The target is a protein of peptidase inhibitor family I36, from Streptomycetaceae. The site of interest is a patch of short strands and flanking loops in its C-terminal half, and the binder was a helical miniprotein of 73 residues.

Target sequence: MRYRTVASYAPAAAALLVLAMPTGTAQAATGTFFYHEQPGDLERSLTNPADNTCFNLGNGGGRISNQTNRVANVYFQSNCSGGIFGFFNPGDNGTLPEYHSVRFTEFPP

Starting binder: SRRERLFEEAKETYEYMYGIMKNDEDWKNFLLGLKKYLDMLKKNPVENDLIRFIKYAKMTIAEFEEDKAKENQ

Here is the predicted structure of the unmutated complex.
Amino acid sequence: MRYRTVASYAPAAAALLVLAMPTGTAQAATGTFFYHEQPGDLERSLTNPADNTCFNLGNGGGRISNQTNRVANVYFQSNCSGGIFGFFNPGDNGTLPEYHSVRFTEFPP
Amino acid sequence: SRRERLFEEAKETYEYMYGIMKNDEDWKNFLLGLKKYLDMLKKNPVENDLIRFIKYAKMTIAEFEEDKAKENQ
Repeated sequence: MRYRTVASYAPAAAALLVLAMPTGTAQAATGTFFYHEQPGDLERSLTNPADNTCFNLGNGGGRISNQTNRVANVYFQSNCSGGIFGFFNPGDNGTLPEYHSVRFTEFPP
Repeated sequence: SRRERLFEEAKETYEYMYGIMKNDEDWKNFLLGLKKYLDMLKKNPVENDLIRFIKYAKMTIAEFEEDKAKENQ
């Protein structure tokens, strides 16, 4: 990994430079994303999930409730692959028969 | 009923999508997953899920057709 080193005569200035160039922000959704795993219709959740990060959901299937402030982009395959299977706006609920991963974004794709 | 009309629209939308996309390997797994979703909705036609199905399927059709139009330019 290569990063630009900025000479700073004050420690606070160096810290500010790191904050001034946030790429791949550490921002996260606020709230909870509820889903279910099969067999057994087992309720699962992700609390305050990180933005733009792929979360594998195991053997997902059944009800989804996106109680986060982000769009939940739900995928049929794991590792957020195979295209977006569906998306759930903040507050949306629905049922999908099978899903294996989710990524949270500020806007729908 | 409204659910019956929505299901028929969902089915028609899927059939159109299948017809234009069935020979495209990039969309094979998506079509498989969406068919499972349609089959679920046939057994349990929940209105909000039907609306979501139709909306997402139509968005995907538009994306696919836009991509095909670019290939012909």

On the target, F85 to F88 and D92 to T95 lie in strands, while F76, Q77, G82 to I84, L96 to E98 and P109 lie in loops. All structures and binding effects described here were computed, and none has been tested by experiment. Each step made one edit to the template, meaning the best design up to that point.

## Step 1: F30→R

Binder F30, on helix 2, was replaced by arginine. The phenylalanine had no contacts to assign, because the starting design could not be placed reliably on the target.

By the model, the variant was far more likely to bind, and it became the template. R30 lay against target G82 and hydrogen-bonded to its backbone. Glycine leaves the main chain accessible, which may suit a long, flexible side chain with a polar tip better than a rigid ring.

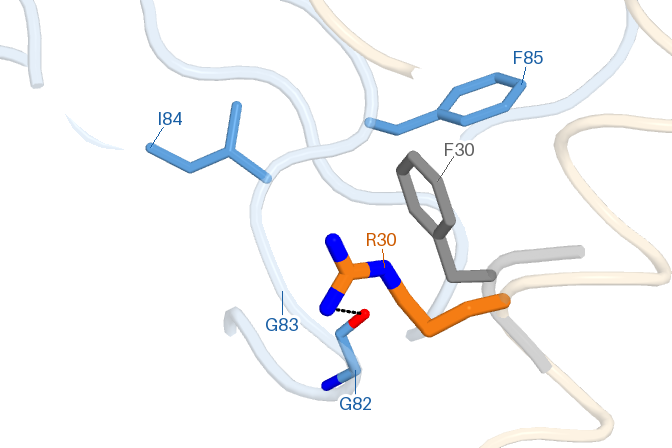
F30→R beside target G82, G83, I84 and F85, with the old side chain in gray, the new one in orange and target residues in blue. In every panel, a dashed line is a polar contact in that particular model; the discussion ignores those that don't recur across predictions.

## Step 2: R30→V

Valine was tried in place of binder R30, which had rested on target G82 and bonded to its backbone.

Predicted binding was essentially unchanged, and the template kept arginine. V30 only grazed target G82 and G83, and its side chain cannot form a hydrogen bond. In this template, at least, that bond appeared dispensable, so some of the gain in step 1 may have come from removing phenylalanine.

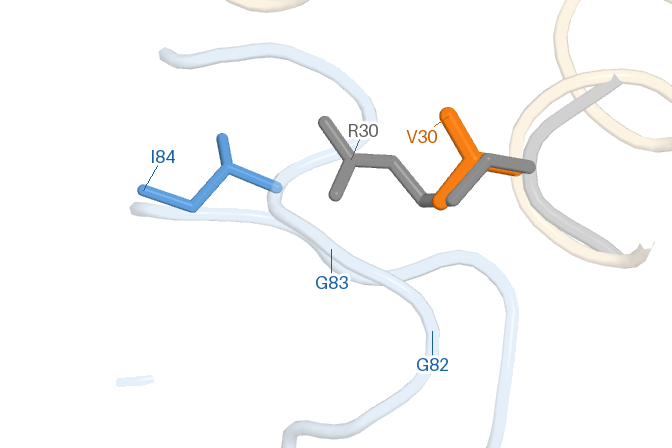
R30→V next to target G82, G83 and I84.

## Step 3: M40→F

Further along helix 2, binder M40 sat against target T95 and P97. It was changed to phenylalanine.

The edit was predicted to destabilize the complex severely and was dropped. F40 touched the same residues, so the contacts alone do not explain the loss. Possibly a flexible methionine follows this surface in a way that a bulky, flat ring cannot.

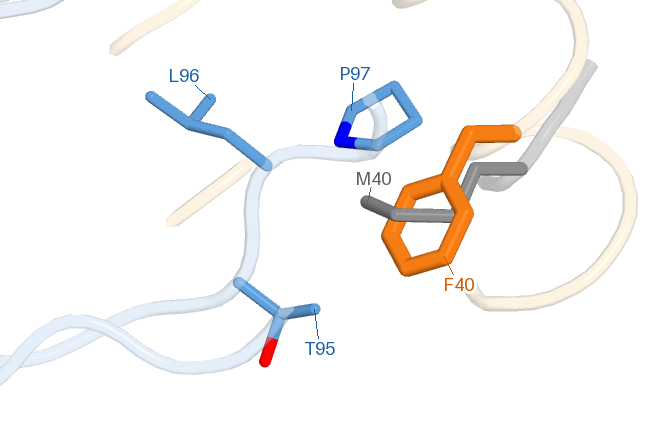
M40→F with target T95, L96 and P97.

## Step 4: R30→S

Binder R30, the partner of target G82, was shortened to serine.

This variant was predicted to bind more weakly, so arginine stayed. S30 made only marginal contact with target G82 and G83, and a new hydrogen bond from binder N29 to target Q77 did not make up the difference. Serine may have offered too little of either arginine's reach or valine's nonpolar bulk.

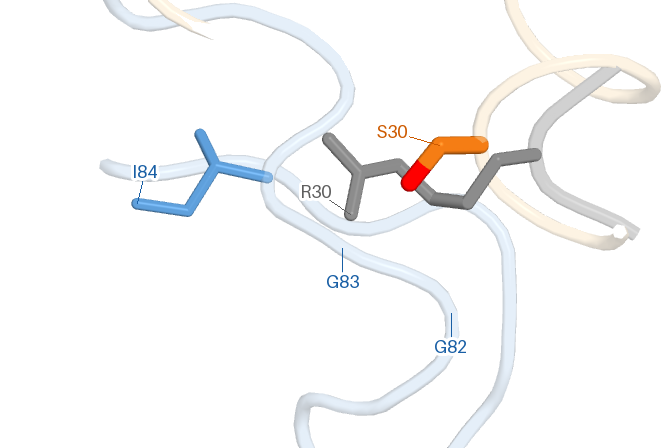
R30→S alongside target G82, G83 and I84.

## Step 5: K36→H

On helix 2, binder K36 leaned on target F76 and formed a salt bridge with target E98. Histidine was put in its place.

Binding became far less likely in the model, and lysine was retained. The variant had no reliable placement from which to read contacts. Histidine is shorter and mostly uncharged at neutral pH, so it probably could not reproduce lysine's combination of a hydrocarbon stem for the ring and a positive tip for the carboxylate.

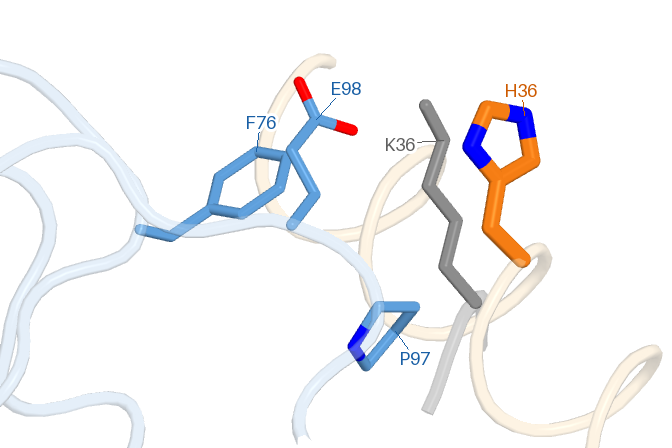
K36→H among target F76, P97 and E98.

## Step 6: R52→Y

Tyrosine replaced binder R52 on helix 3. The arginine had hydrogen-bonded to the target backbone at F87 and N93 while resting against F88.

The model predicted much weaker binding, and the edit was discarded. No well-defined complex emerged. A guanidinium group can donate hydrogen bonds in several directions at once, and tyrosine's lone hydroxyl presumably could not link the target's strands in the same way.

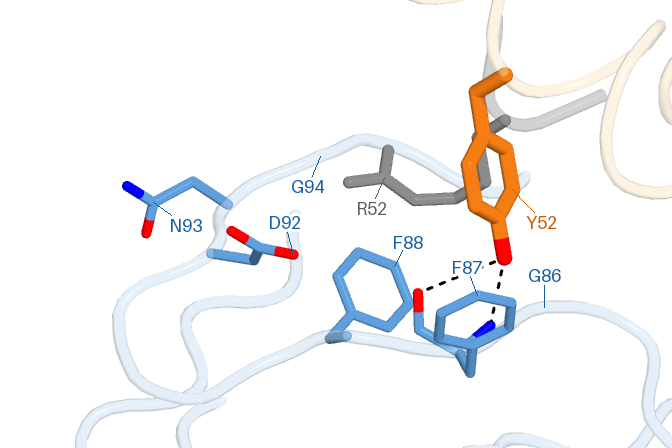
R52→Y with target G86 to F88 and D92 to G94.

## Step 7: M17→A

Binder M17, on helix 1, had no persistent contact with the target. It was trimmed to alanine.

The variant was predicted to bind much more tightly and took over as the template, now carrying R30 and A17. The alanine did not engage the target either. Elsewhere, binder K36 gained contact with target P97, while binder L34 and M59 lost theirs with target F85 and F87, respectively. These shifts do not readily explain so large a gain. A smaller side chain may have let the binder's helices settle differently.

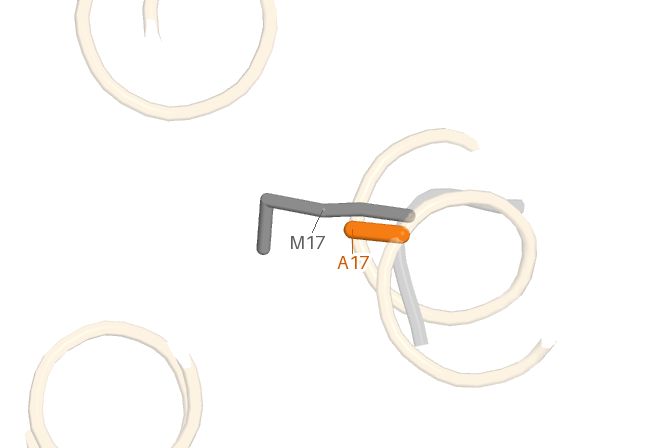
M17→A, with no target residue near enough to be drawn.

## Step 8: M40→N

In the new template, binder M40 covered target T95, L96 and P97. It was exchanged for asparagine.

By the model, this design was far less likely to bind, and methionine stayed. The binder no longer had a dependable position on the target. A short, polar amide is probably a poor match for this largely nonpolar patch. Together with step 3, the result suggested a need for both hydrophobicity and flexibility.

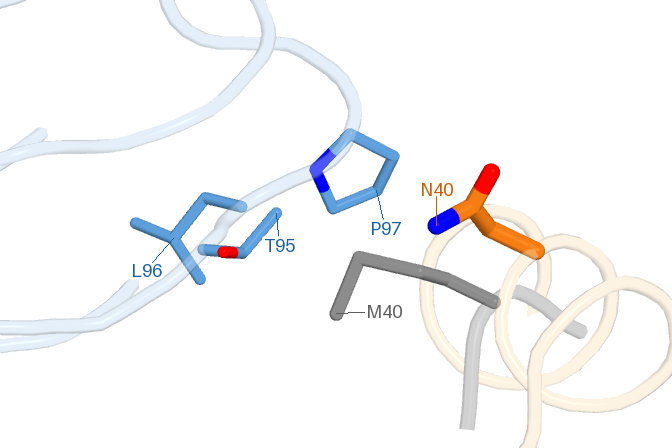
M40→N beside target T95, L96 and P97.

## Step 9: R30→T

Binder R30 still lay on target G82 and bonded to its backbone. This time it became threonine.

A large destabilization of the complex was predicted, and the template was left alone. T30 kept a hydrogen bond to the G82 backbone but lost the packing. Binder M59 regained contact with target F87, whereas binder R52 lost its bond to that residue's backbone. Bonding to G82 was apparently not enough, and doing so with a short side chain may have shifted the rest of the interface.

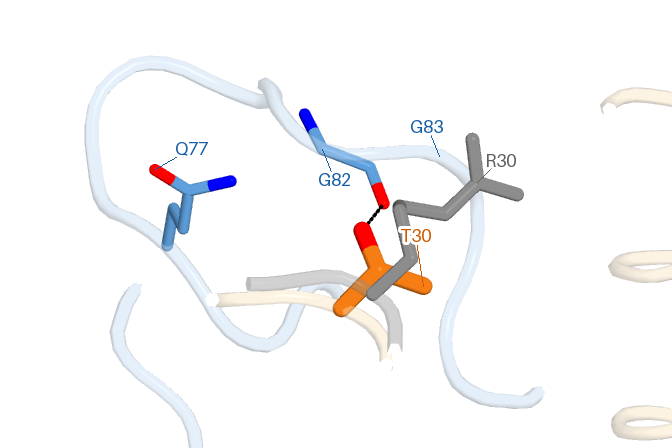
R30→T near target Q77, G82 and G83.

## Step 10: R30→Y

Tyrosine was substituted for binder R30, with its packing and hydrogen bond at target G82.

Predicted binding was much weaker, and the edit was not kept. Y30 merely brushed target G82 and G83. Binder L32, K36 and K55 also came away from target F76, P97 and F87, respectively. As with the starting phenylalanine, an aromatic ring here seemed to interfere with how the binder sat.

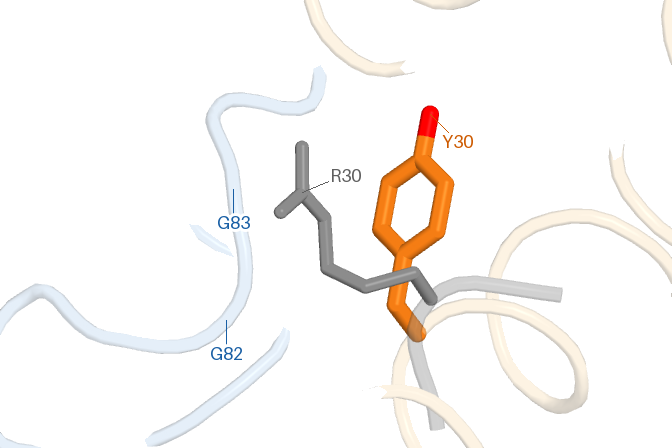
R30→Y with target G82 and G83.

## Step 11: R30→V

The edit from step 2 was repeated on the template containing A17, again replacing an arginine that touched and hydrogen-bonded to target G82.

Here the model made binding far less likely, so R30 remained. V30 sat against G82 without the bond, and binder M59 picked up target F87. However, binder K36 lost target P97, and binder R52 lost its bond to the F87 backbone. An edit that had been neutral was now costly, perhaps because the arrangement adopted with A17 depended more on arginine's reach.

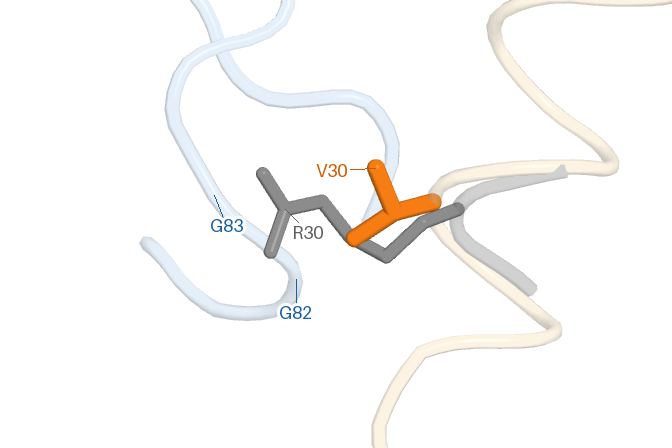
R30→V beside target G82 and G83.

## Step 12: Y56→V

On helix 3, binder Y56 lay across target I84 and F85. It was reduced to valine.

The edit was predicted to stabilize the complex and was carried forward with R30 and A17. V56 kept contact with F85 but not I84, and binder K55 left target F87. Meanwhile, target D92 gained a hydrogen bond from binder N48 and a salt bridge with binder R52. The smaller side chain may have allowed helix 3 to lean toward D92 while still covering F85.

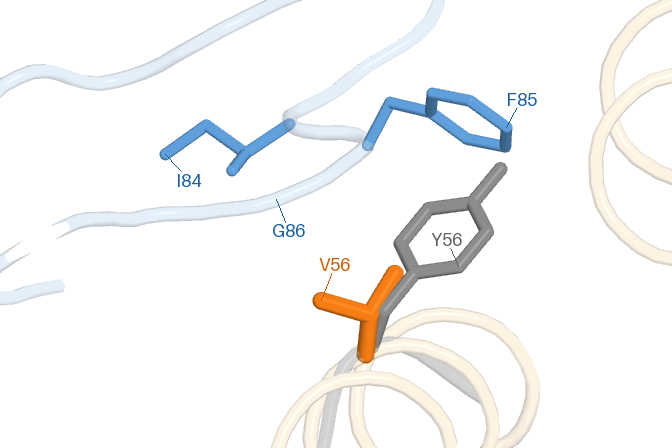
Y56→V with target I84, F85 and G86.

## Step 13: D49→N

Binder D49, on helix 3, hydrogen-bonded to the backbone of target T95. It was swapped for its neutral counterpart, asparagine.

The variant was predicted to bind far more weakly and was set aside. N49 preserved a bond to T95, but the neighboring binder N48 lost its bond to target D92. The charge may have mattered, either by strengthening the backbone interaction or by holding nearby binder side chains in position.

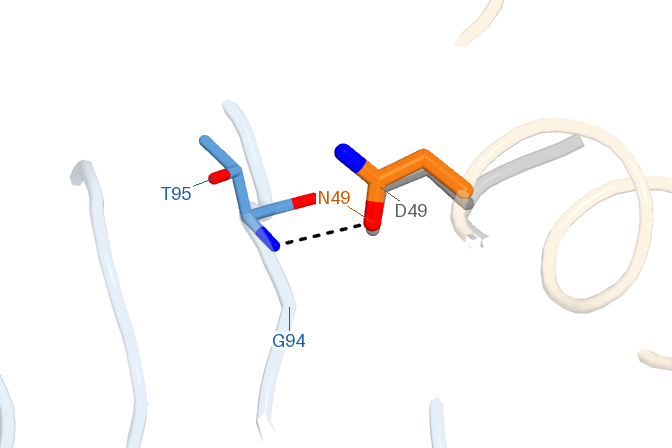
D49→N next to target G94 and T95.

## Step 14: G33→Y

Binder G33, on helix 2, only skimmed target F76 and F85. It was replaced by tyrosine.

The result was less likely to bind, by the model, and glycine was kept. Y33 did press against target F76, Q77 and F85, and binder M59 reached target I84, but binder L32 lost contact with F76. The ring may have acted as a wedge where glycine let the helix approach closely, outweighing the added contact.

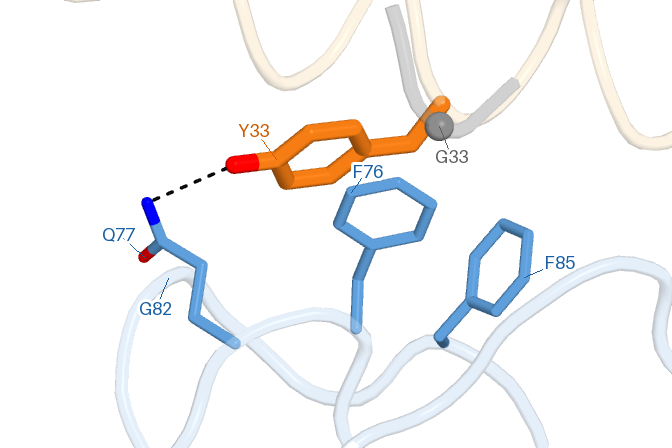
G33→Y among target F76, Q77, G82 and F85.

## Step 15: N48→Y

Tyrosine took the place of binder N48, a helix 3 residue that hydrogen-bonded to target D92 and the backbone of N93.

The model predicted a much less stable complex, and asparagine stayed. Y48 found no lasting contact with the target, and the salt bridge from binder R52 to D92 disappeared as well. The compact amide probably supported a polar network that the large ring could not join.

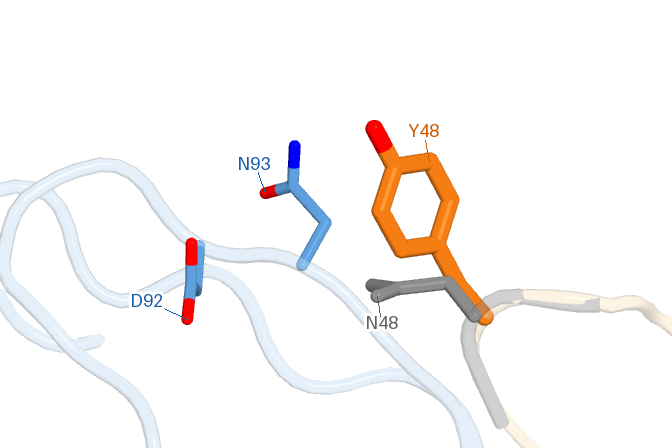
N48→Y with target D92 and N93.

## Step 16: K43→E

Binder K43, on helix 2, made no consistent contact with the target. Changing it to glutamate reversed its charge.

Binding was about as likely as before in the model, and the template kept lysine. E43 also stayed clear of the target, which probably explains why either charge was tolerated.

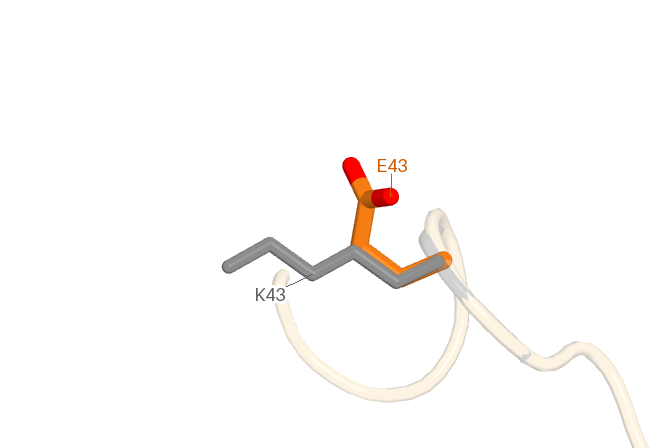
K43→E, with no target residue close enough to show.

## Step 17: E63→T

Binder E63, on helix 3, made glancing contact with target G83. It was changed to threonine.

Weaker binding was predicted, and the edit was not adopted. T63 had no regular contact with the target, and binder R30 lost the packing it had by then against G83. The glutamate may have helped orient that arginine, or the β-branched threonine may have suited the helix less well.

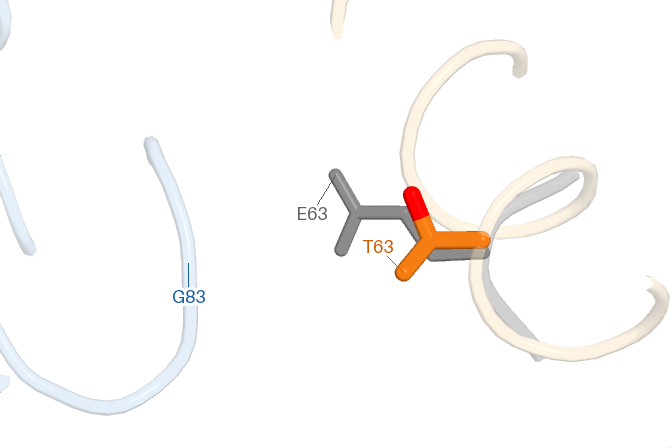
E63→T near target G83.

## The resulting design and what the site favors

The best design of the series was the template from step 12, combining F30→R, M17→A and Y56→V. By the model it was far more likely to bind than the start, and its interface was predicted with confidence.

Final binder: SRRERLFEEAKETYEYAYGIMKNDEDWKNRLLGLKKYLDMLKKNPVENDLIRFIKVAKMTIAEFEEDKAKENQ

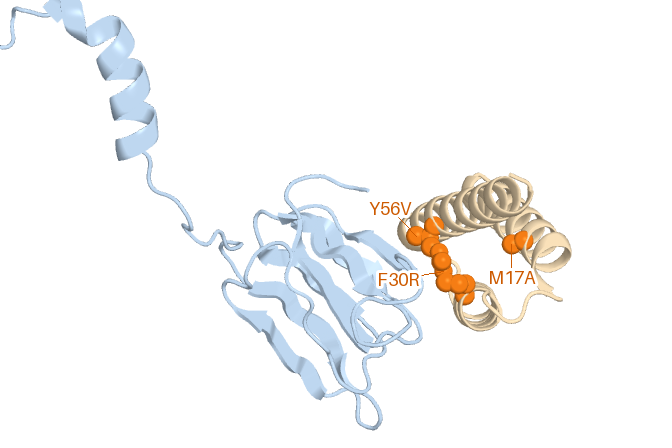
The whole final complex, with the target in pale blue, the binder in pale orange and the side chains that differ from the start as orange spheres.

In this design, helices 2 and 3 carried the interface. On binder helix 2, the predictions favored arginine at 30 to reach target G82 and G83, lysine at 36 to span target F76, P97 and E98, and a flexible, nonpolar methionine at 40 over target T95 to P97. Binder L32 rested on target F76, and binder Y37 on target F85, L96 and P97, though neither was varied.

On binder helix 3, they favored a polar cluster: a small amide at 48 for target D92 and N93, a carboxylate at 49 for the target backbone at T95, and arginine at 52 to link target D92 with the backbone of F87 and N93. Further along, a compact valine at 56 suited target F85, while the unvaried binder M59 met target F87 and P109.

Around these positions, the predictions preferred alanine to methionine at binder position 17 and glutamate to threonine at 63, and accepted either charge at 43. They argued against aromatic rings at 30, 33, 36, 40, 48, 52 and 56, short side chains at 30 once A17 was present, a polar amide at 40, and loss of the charge at 49.